Single-residue changes in a nanobody against a RelE/ParE family toxin

The target is a type II toxin-antitoxin system toxin of the RelE/ParE family, from Brevundimonas.

Target sequence: MKVIVTPVAQADLRRLGQFLVAKSPRAARRAVNLIEEALISLQEMPDRTPIREDGIRELMVRFGAGGYVARYRVMADHVIVLRIFHMREDR

Starting nanobody, the first template, with residues numbered sequentially along the chain: QVQLVESGGGLVQAEGSLRLSCLVSGDIGSLNALGWYRQAPGKQREFVARILSGGGTKYADSVRGRFTISKDNSKKTLYLQMGSLQPEDTAVYYCRLLLSGDYWGQGTQVTVSS

Predicted complex (target, then binder):
């Protein structure tokens, strides 16, 4: 199963990484790597997470005391990652 | 319209070294993962190594310590430095782009003779 990250979700990840780089470039690299590995993991068993609404699913990625959420949808031949945000941004 | 073009394959003696290159052209976005896969005759394609936007790397156990993946963003080129090559490394090696899309190169043959 292919995993495709939308331009909006790519911008989300850049924003999250840049927020951390001001505090610790090493932490920013670790967070980005962790998120990217989690997204690649969706190549297999992408329907392992609960559906939130309208076929949208959420993948939790723990980092330090908090973490990140990737919102995605499973399509016929690929997974599409729609948004990536920090758990404290979830409203 | 992304294209991936591998080069650097060839015939090499066991314990030798090769460096594979993959030139990436087209609009690949800023978020991407680049990797190497290989397929030996009669076997399924297998993961070799990948490198992430954040610089993290991952290797198959069979190549860990012998192969090094790297990239040069200014040249849009992915590399695989292969050392201590063995006949079991004989395969067609493919470059793959992930995350911003999913694209494969056409492959380059590596043949390791004993």
């Amino acid at each position: 199963m292919k995993v495709i990250v939308t331009p909006v979700a790519q911008a989300d990840l850049r924003r999250l990484g840049q927020f951390l780089v001001a505090k610790s470039p090493r932490a920013a690299r670790r967070a980005v790597n962790l998120i990217e590995e989690a997204l690649i993991s969706l190549q297999e068993m992408p329907d392992r997470t609960p559906i939130r609404e309208d076929g949208i699913r959420e993948l939790m990625v723990r980092f330090g005391a908090g973490g990140y959420v990737a919102r995605y949808r499973v399509m016929a031949d690929h997974v599409i990652v729609l948004r990536i945000f920090h758990m404290r941004e979830d409203r | 319209q992304v294209q991936l073009v591998e080069s650097g394959g060839g015939l090499v003696q066991a314990e030798g070294s090769l460096r594979l290159s993959c030139l990436v052209s087209g609009d690949i976005g800023s978020l991407n993962a680049l990797g190497w896969y290989r397929q030996a005759p009669g076997k399924q394609r297998e993961f070799v190594a990948r490198i992430l936007s954040g610089g993290g790397t991952k290797y198959a156990d069979s190549v860990r310590g012998r192969f090094t993946i790297s990239k040069d963003n200014s040249k849009k080129t992915l590399y695989l430095q292969m050392g201590s090559l063995q006949p079991e490394d004989t395969a067609v090696y493919y470059c793959r782009l992930l995350l911003s899309g999913d694209y494969w190169g056409q492959g380059t043959q590596v043949t390791v003779s004993s």

Everything said here about structure and binding comes from computational prediction, not from laboratory measurement.

1. The first mutant carries L52K, a change in CDR2. In the template, Leu52 packs against Asn33, Glu36 and Glu37 on a helix of the target. The change is predicted to impair binding, so the template stays as it is. Lys52 is modelled in contact with Glu36, Glu37 and Ile40, and it forms a salt bridge with Glu37, yet this new ion pair does not pay off. One possible reason is that binder residue Arg50 already pairs with Glu37, so a second positive charge there may be redundant or unwelcome.

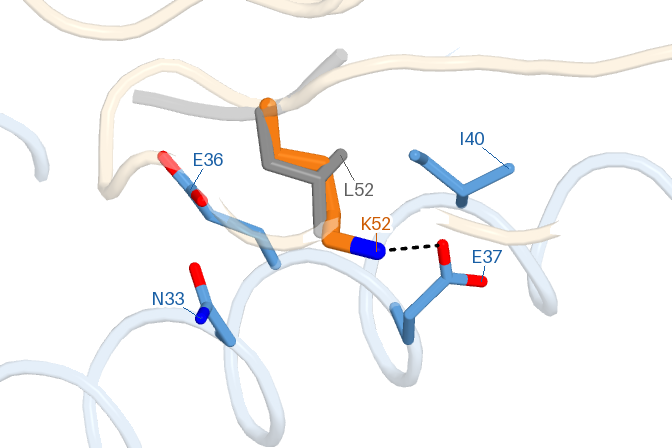
Close-up of L52K, with the old side chain in gray, the new one in orange and target residues Asn33, Glu36, Glu37 and Ile40 in blue. Here and below, any dashes link polar atoms that lie close in one sampled model; the text goes by what most predictions agree on, which may be fewer bonds.

2. The next mutant is G56S, also in CDR2. Gly56 has no side chain to offer, but its backbone hydrogen-bonds to the target's Asn33. The change is predicted to be harmless, with no clear gain, and the template is kept. Ser56 loses that backbone hydrogen bond and rests against Asn33 instead. Elsewhere, the binder's Asp102 gains a salt bridge with the target's Lys2, while Ser30 loses its hydrogen bond to Arg14. These gains and losses may roughly cancel.

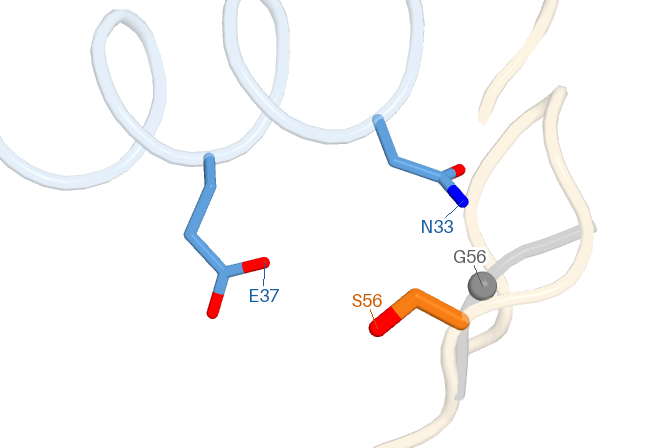
Close-up of G56S, with target residues Asn33 and Glu37.

3. S100L alters CDR3. Ser100 is small and polar, and in the template it makes only marginal contact with the target's Val5 and Gln10. This mutant is predicted to bind less well, and the template does not change. Leu100 does pack against Gln10, but three contacts made by other binder residues disappear: Ser30 with Arg14, Arg50 with Ile40, and Leu52 with Glu36. A likely reason is that a purely greasy side chain gains little beside a polar glutamine.

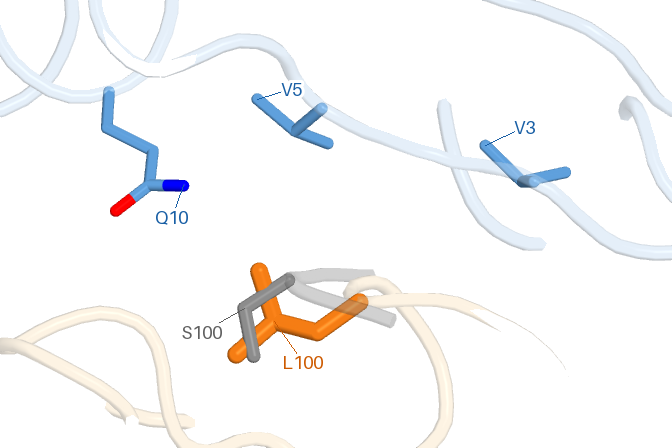
Close-up of S100L, with target residues Val3, Val5 and Gln10.

4. S53P returns to CDR2. Ser53 hydrogen-bonds to the target's Glu36 twice over, once through its backbone and once through its side chain. The change is predicted to be severely harmful, and the template is retained. The model gives no placement of Pro53 reliable enough to describe. Proline has no hydroxyl group and stiffens the backbone, so it probably cannot reproduce serine's links to Glu36.

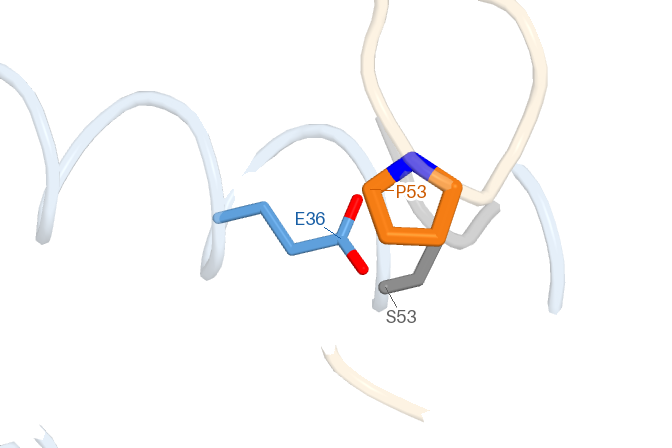
Close-up of S53P, with target residue Glu36.

5. G54L changes the neighboring CDR2 residue. Gly54 touches the target through a backbone hydrogen bond to Glu36. The change is predicted to improve binding, and G54L becomes part of the template. Leu54 packs against Arg29 and Val32 on the target's helix. The gain comes despite the loss of Gly54's hydrogen bond, of Gly56's backbone hydrogen bond to Asn33, and of Ser30's contact with Arg14. The likely benefit is a hydrophobic side chain covering target surface that glycine leaves bare.

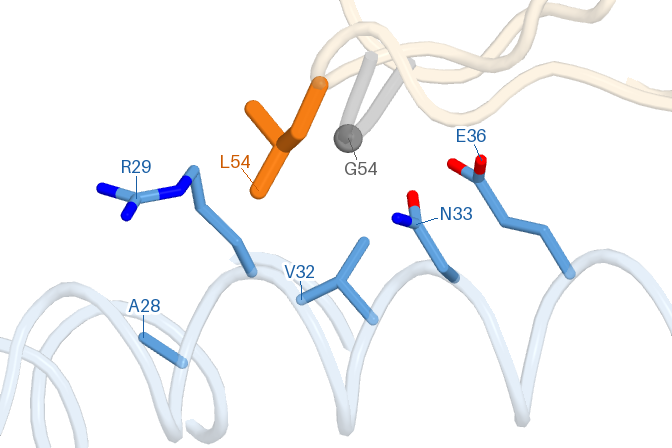
Close-up of G54L, with target residues Ala28, Arg29, Val32, Asn33 and Glu36.

6. R50E reverses a charge in CDR2. Arg50 forms a salt bridge with the target's Glu37 and packs against Ile40. The mutant is predicted to be harmful, so Arg50 stays in the template. Glu50 keeps only a faint contact with Ile40, and the salt bridge is gone. The simplest explanation is charge: a negative side chain now faces the negative Glu37, where attraction gives way to repulsion.

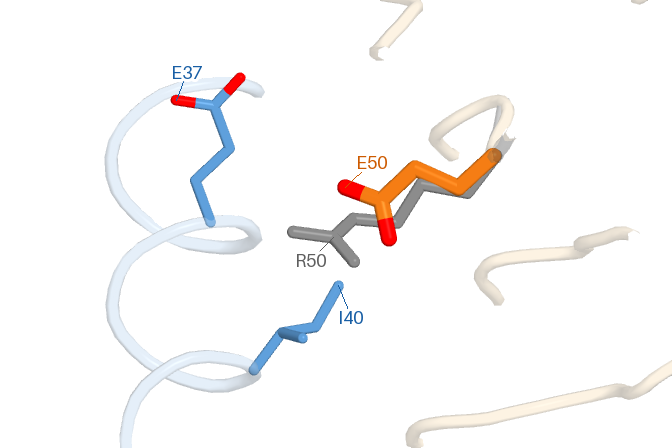
Close-up of R50E, with target residues Glu37 and Ile40.

7. L31G trims a CDR1 side chain to nothing. Leu31 packs against Val5, Gln10, Leu13 and Glu36 of the target. The change is predicted to make little difference, and the template keeps its leucine. Gly31 retains only slight contact with Leu13 and Glu36. So much lost packing might be expected to cost more. The inference is that Leu31's contacts contribute little to predicted binding, at least in this template.

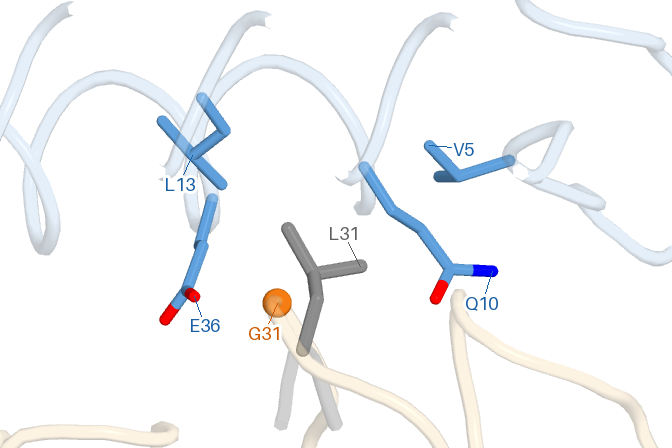
Close-up of L31G, with target residues Val5, Gln10, Leu13 and Glu36.

8. L99I swaps one hydrophobic CDR3 residue for another of the same size. Leu99 packs against the target's Val5, Glu36 and Ile40, and its backbone hydrogen-bonds to the backbone of Val5. Binding is predicted to be impaired, and the template is unchanged. Ile99 touches Val3, Glu36, Leu39 and Ile40, but it loses both the packing on Val5 and the backbone hydrogen bond. New backbone hydrogen bonds from the binder's Ala33 to Glu36 and from Leu98 to Gln43 do not make up for this. Isoleucine branches closer to the backbone, which may suit this pocket less well.

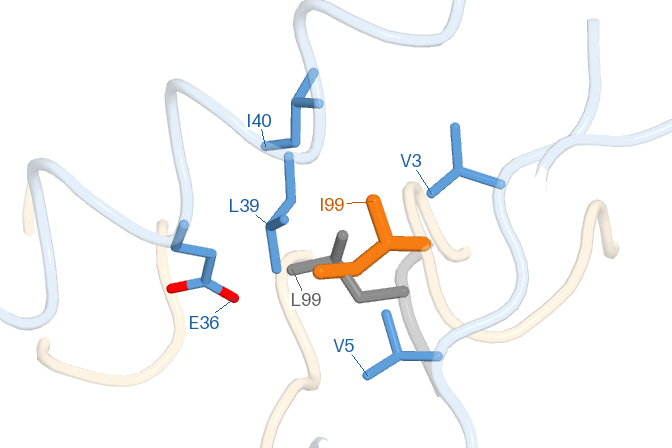
Close-up of L99I, with target residues Val3, Val5, Glu36, Leu39 and Ile40.

9. D102N removes a charge in CDR3 while barely altering the side chain's size. Asp102 packs against Lys2, in a loop of the target. The mutant is predicted to be harmful, and the aspartate is kept. Asn102 still rests against Lys2, so the contact itself survives. What is missing is the negative charge near a positive lysine, and this probably accounts for at least part of the loss. Some packing by Arg50, Leu52 and Leu99 also shifts or disappears.

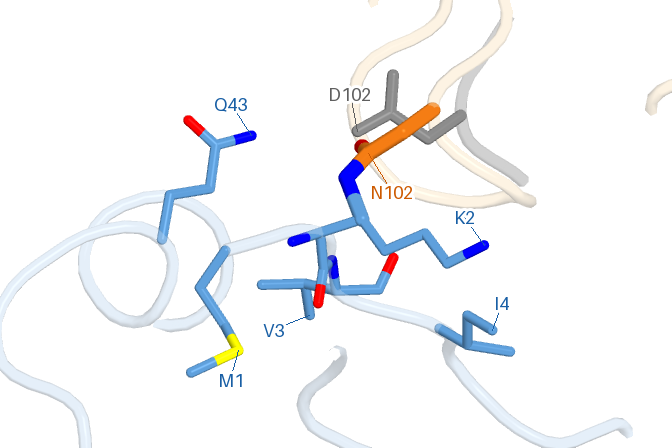
Close-up of D102N, with target residues Met1, Lys2, Val3, Ile4 and Gln43.

10. L99N puts a polar amide at position 99. The template's Leu99 packs against Val5, Glu36 and Ile40 and pairs backbone to backbone with Val5. The change is predicted to be strongly harmful, and the template holds. Asn99 cannot be placed with enough confidence to list its contacts. A polar side chain is probably a poor match for surroundings rich in valine, leucine and isoleucine.

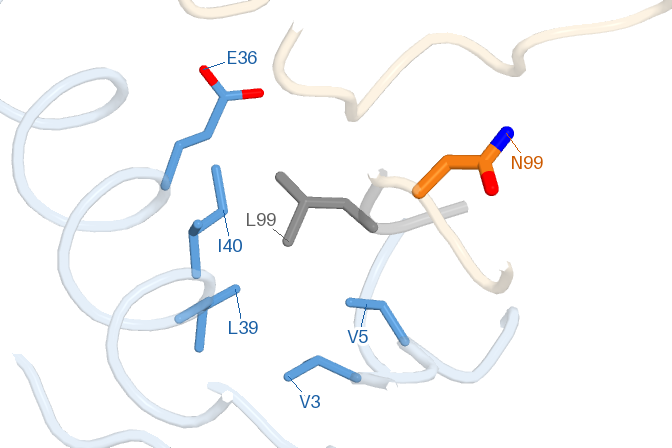
Close-up of L99N, with target residues Val3, Val5, Glu36, Leu39 and Ile40.

11. L99M tests a longer, more flexible hydrophobic residue in the same place, against the same contacts of Leu99. It too is predicted to impair binding severely, and the template stays. Met99 packs against Val3, Val5, Glu36, Leu39 and Ile40, a broader set than leucine reaches, but the backbone hydrogen bond to Val5 is lost. That loss may matter, though the contacts alone do not explain so large a drop.

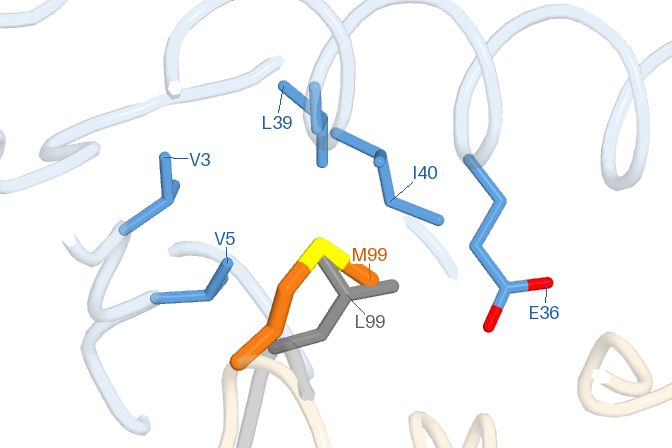
Close-up of L99M, with target residues Val3, Val5, Glu36, Leu39 and Ile40.

12. S100Y places a large aromatic residue in CDR3. Ser100 barely reaches the target, grazing only Gln10. The change is predicted to improve binding, and the template now carries both G54L and S100Y. Tyr100 packs against Val5, Gln10 and Glu36 and hydrogen-bonds to Glu36. Tyrosine combines a broad ring with a polar hydroxyl, which probably suits this mixed surface better than serine does.

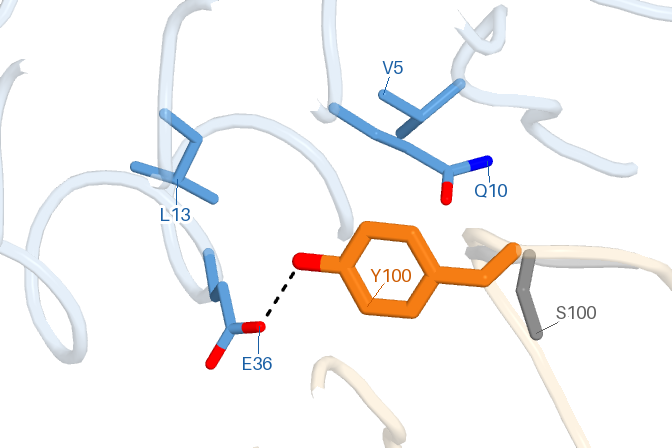
Close-up of S100Y, with target residues Val5, Gln10, Leu13 and Glu36.

13. K58N replaces a positive CDR2 residue with a neutral one. Lys58 lies at the edge of the interface and makes only slight contact with the target's Glu37. The change is predicted to be neutral, and the template is left alone. Asn58 makes the same slight contact. With so little interaction at stake, the small effect is unsurprising.

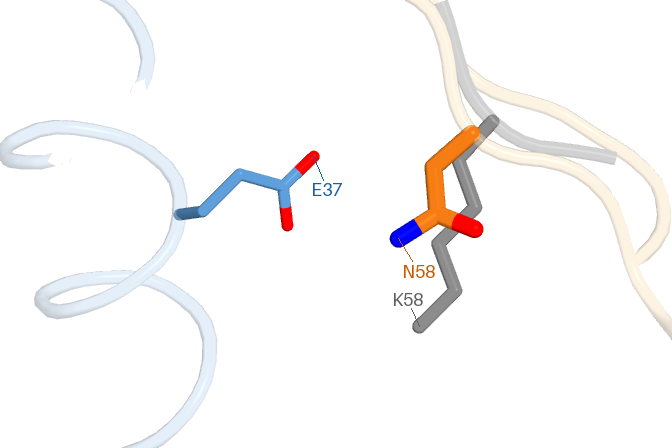
Close-up of K58N, with target residue Glu37.

14. L99F brings an aromatic ring to position 99. In the current template, Leu99 packs against Val3, Val5, Glu36, Leu39 and Ile40 and keeps its backbone pairing with Val5. The mutant is predicted to be far weaker, so leucine remains. Phe99 nevertheless keeps every one of those contacts, hydrogen bond included, and Asp102 even gains a salt bridge with Lys2. The contacts do not explain the result; the ring's extra bulk may be hard to accommodate.

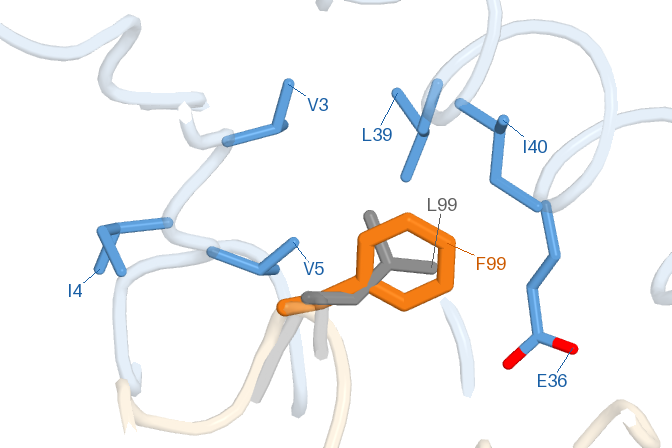
Close-up of L99F, with target residues Val3, Ile4, Val5, Glu36, Leu39 and Ile40.

15. L99R introduces a long, charged side chain where Leu99 makes that same hydrophobic packing and backbone pairing. Predicted binding suffers badly, and the template is not altered. No dependable position emerges for Arg99. A positive charge is likely to be costly among so many hydrophobic neighbors, even with Glu36 close by.

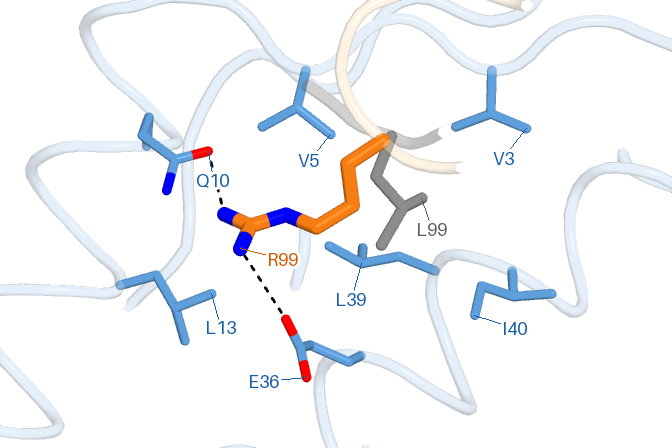
Close-up of L99R, with target residues Val3, Val5, Gln10, Leu13, Glu36, Leu39 and Ile40.

16. L52G strips the side chain from position 52 in CDR2, where Leu52 packs against Asn33, Glu36 and Glu37. The change is predicted to be harmless, and the template keeps leucine. Gly52 only brushes Glu36. Meanwhile the binder's Lys58 forms a salt bridge with Glu37, and Leu54 extends its packing to Ala28. These new contacts may compensate for the lost leucine.

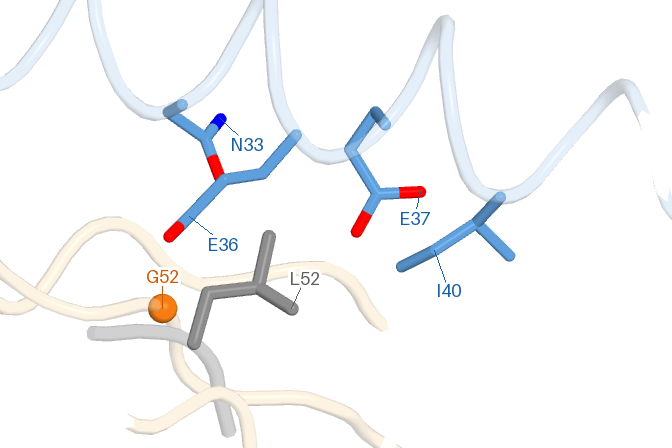
Close-up of L52G, with target residues Asn33, Glu36, Glu37 and Ile40.

17. L99Y sets a second tyrosine beside Tyr100, replacing Leu99 with its five packing contacts and its backbone pairing to Val5. It is predicted to be strongly harmful, and the template stands. Tyr99 touches the same five residues and hydrogen-bonds to Glu36, but the backbone pairing goes. Tyr100 also loses its own hydrogen bond to Glu36 and its packing on Val5. The larger side chain may disturb its neighbor.

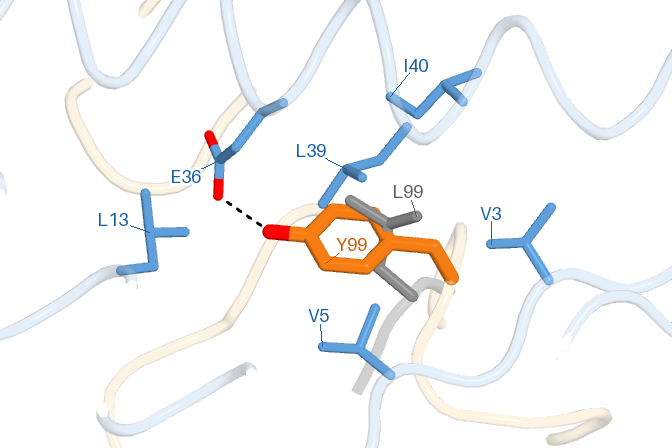
Close-up of L99Y, with target residues Val3, Val5, Leu13, Glu36, Leu39 and Ile40.

18. D102G removes the side chain at position 102, where Asp102 packs against the target's Lys2. The mutant is predicted to lose much of its binding, and the template keeps aspartate. Gly102 makes no lasting contact with the target, and Arg50 no longer packs against Ile40. Glycine offers neither charge nor side chain to Lys2, which probably explains much of the loss.

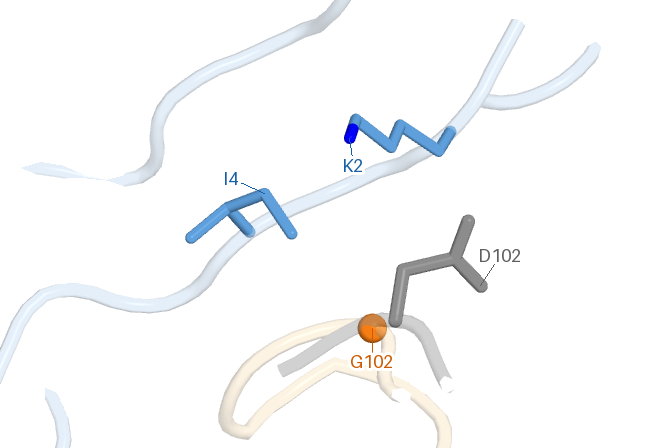
Close-up of D102G, with target residues Lys2 and Ile4.

The best design is the template carrying G54L and S100Y, and it is predicted to bind far better than the starting nanobody.

Final sequence: QVQLVESGGGLVQAEGSLRLSCLVSGDIGSLNALGWYRQAPGKQREFVARILSLGGTKYADSVRGRFTISKDNSKKTLYLQMGSLQPEDTAVYYCRLLLYGDYWGQGTQVTVSS

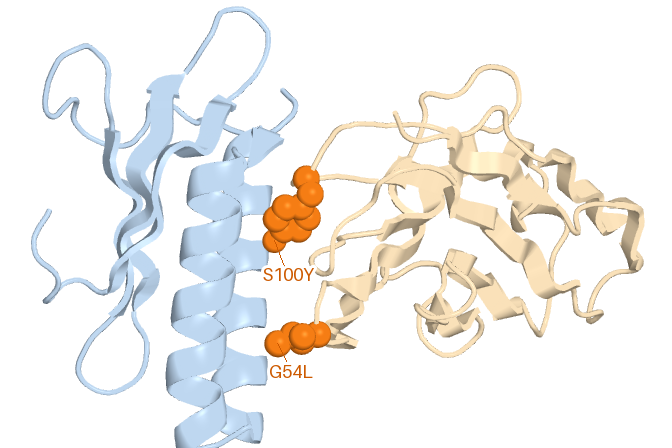
The whole final complex, with the target in pale blue, the binder in pale orange and the changed side chains, Leu54 and Tyr100, as orange spheres.

What does this target want from a binder? The predictions favor leucine at position 99 above all, set among Val3, Val5, Leu39 and Ile40. Every replacement tried there is predicted to hurt, whether polar, charged, aromatic or simply a different aliphatic shape, and good-looking contacts do not rescue it. Next to it, position 100 favors tyrosine, which can both pack and hydrogen-bond to Glu36. Leucine is predicted to be worse than serine there, though it was tried before G54L was in place.

Around the helix, the predictions favor a positive residue at position 50 facing Glu37, serine at 53 to hold Glu36, and a hydrophobic residue at 54 against Arg29 and Val32. Only one replacement was tried at each of these positions, so other side chains remain open. At position 102, a negative residue near Lys2 is favored: losing the charge is predicted to hurt, and losing the whole side chain to hurt more.

Positions 31, 52, 56 and 58 look more forgiving, since at least one change at each is predicted to be harmless. Position 52 still has limits, because lysine is predicted to be harmful there. The main things to avoid are negative charge facing Glu37, proline at position 53, and any substitution of Leu99 justified only by the contacts it seems to keep.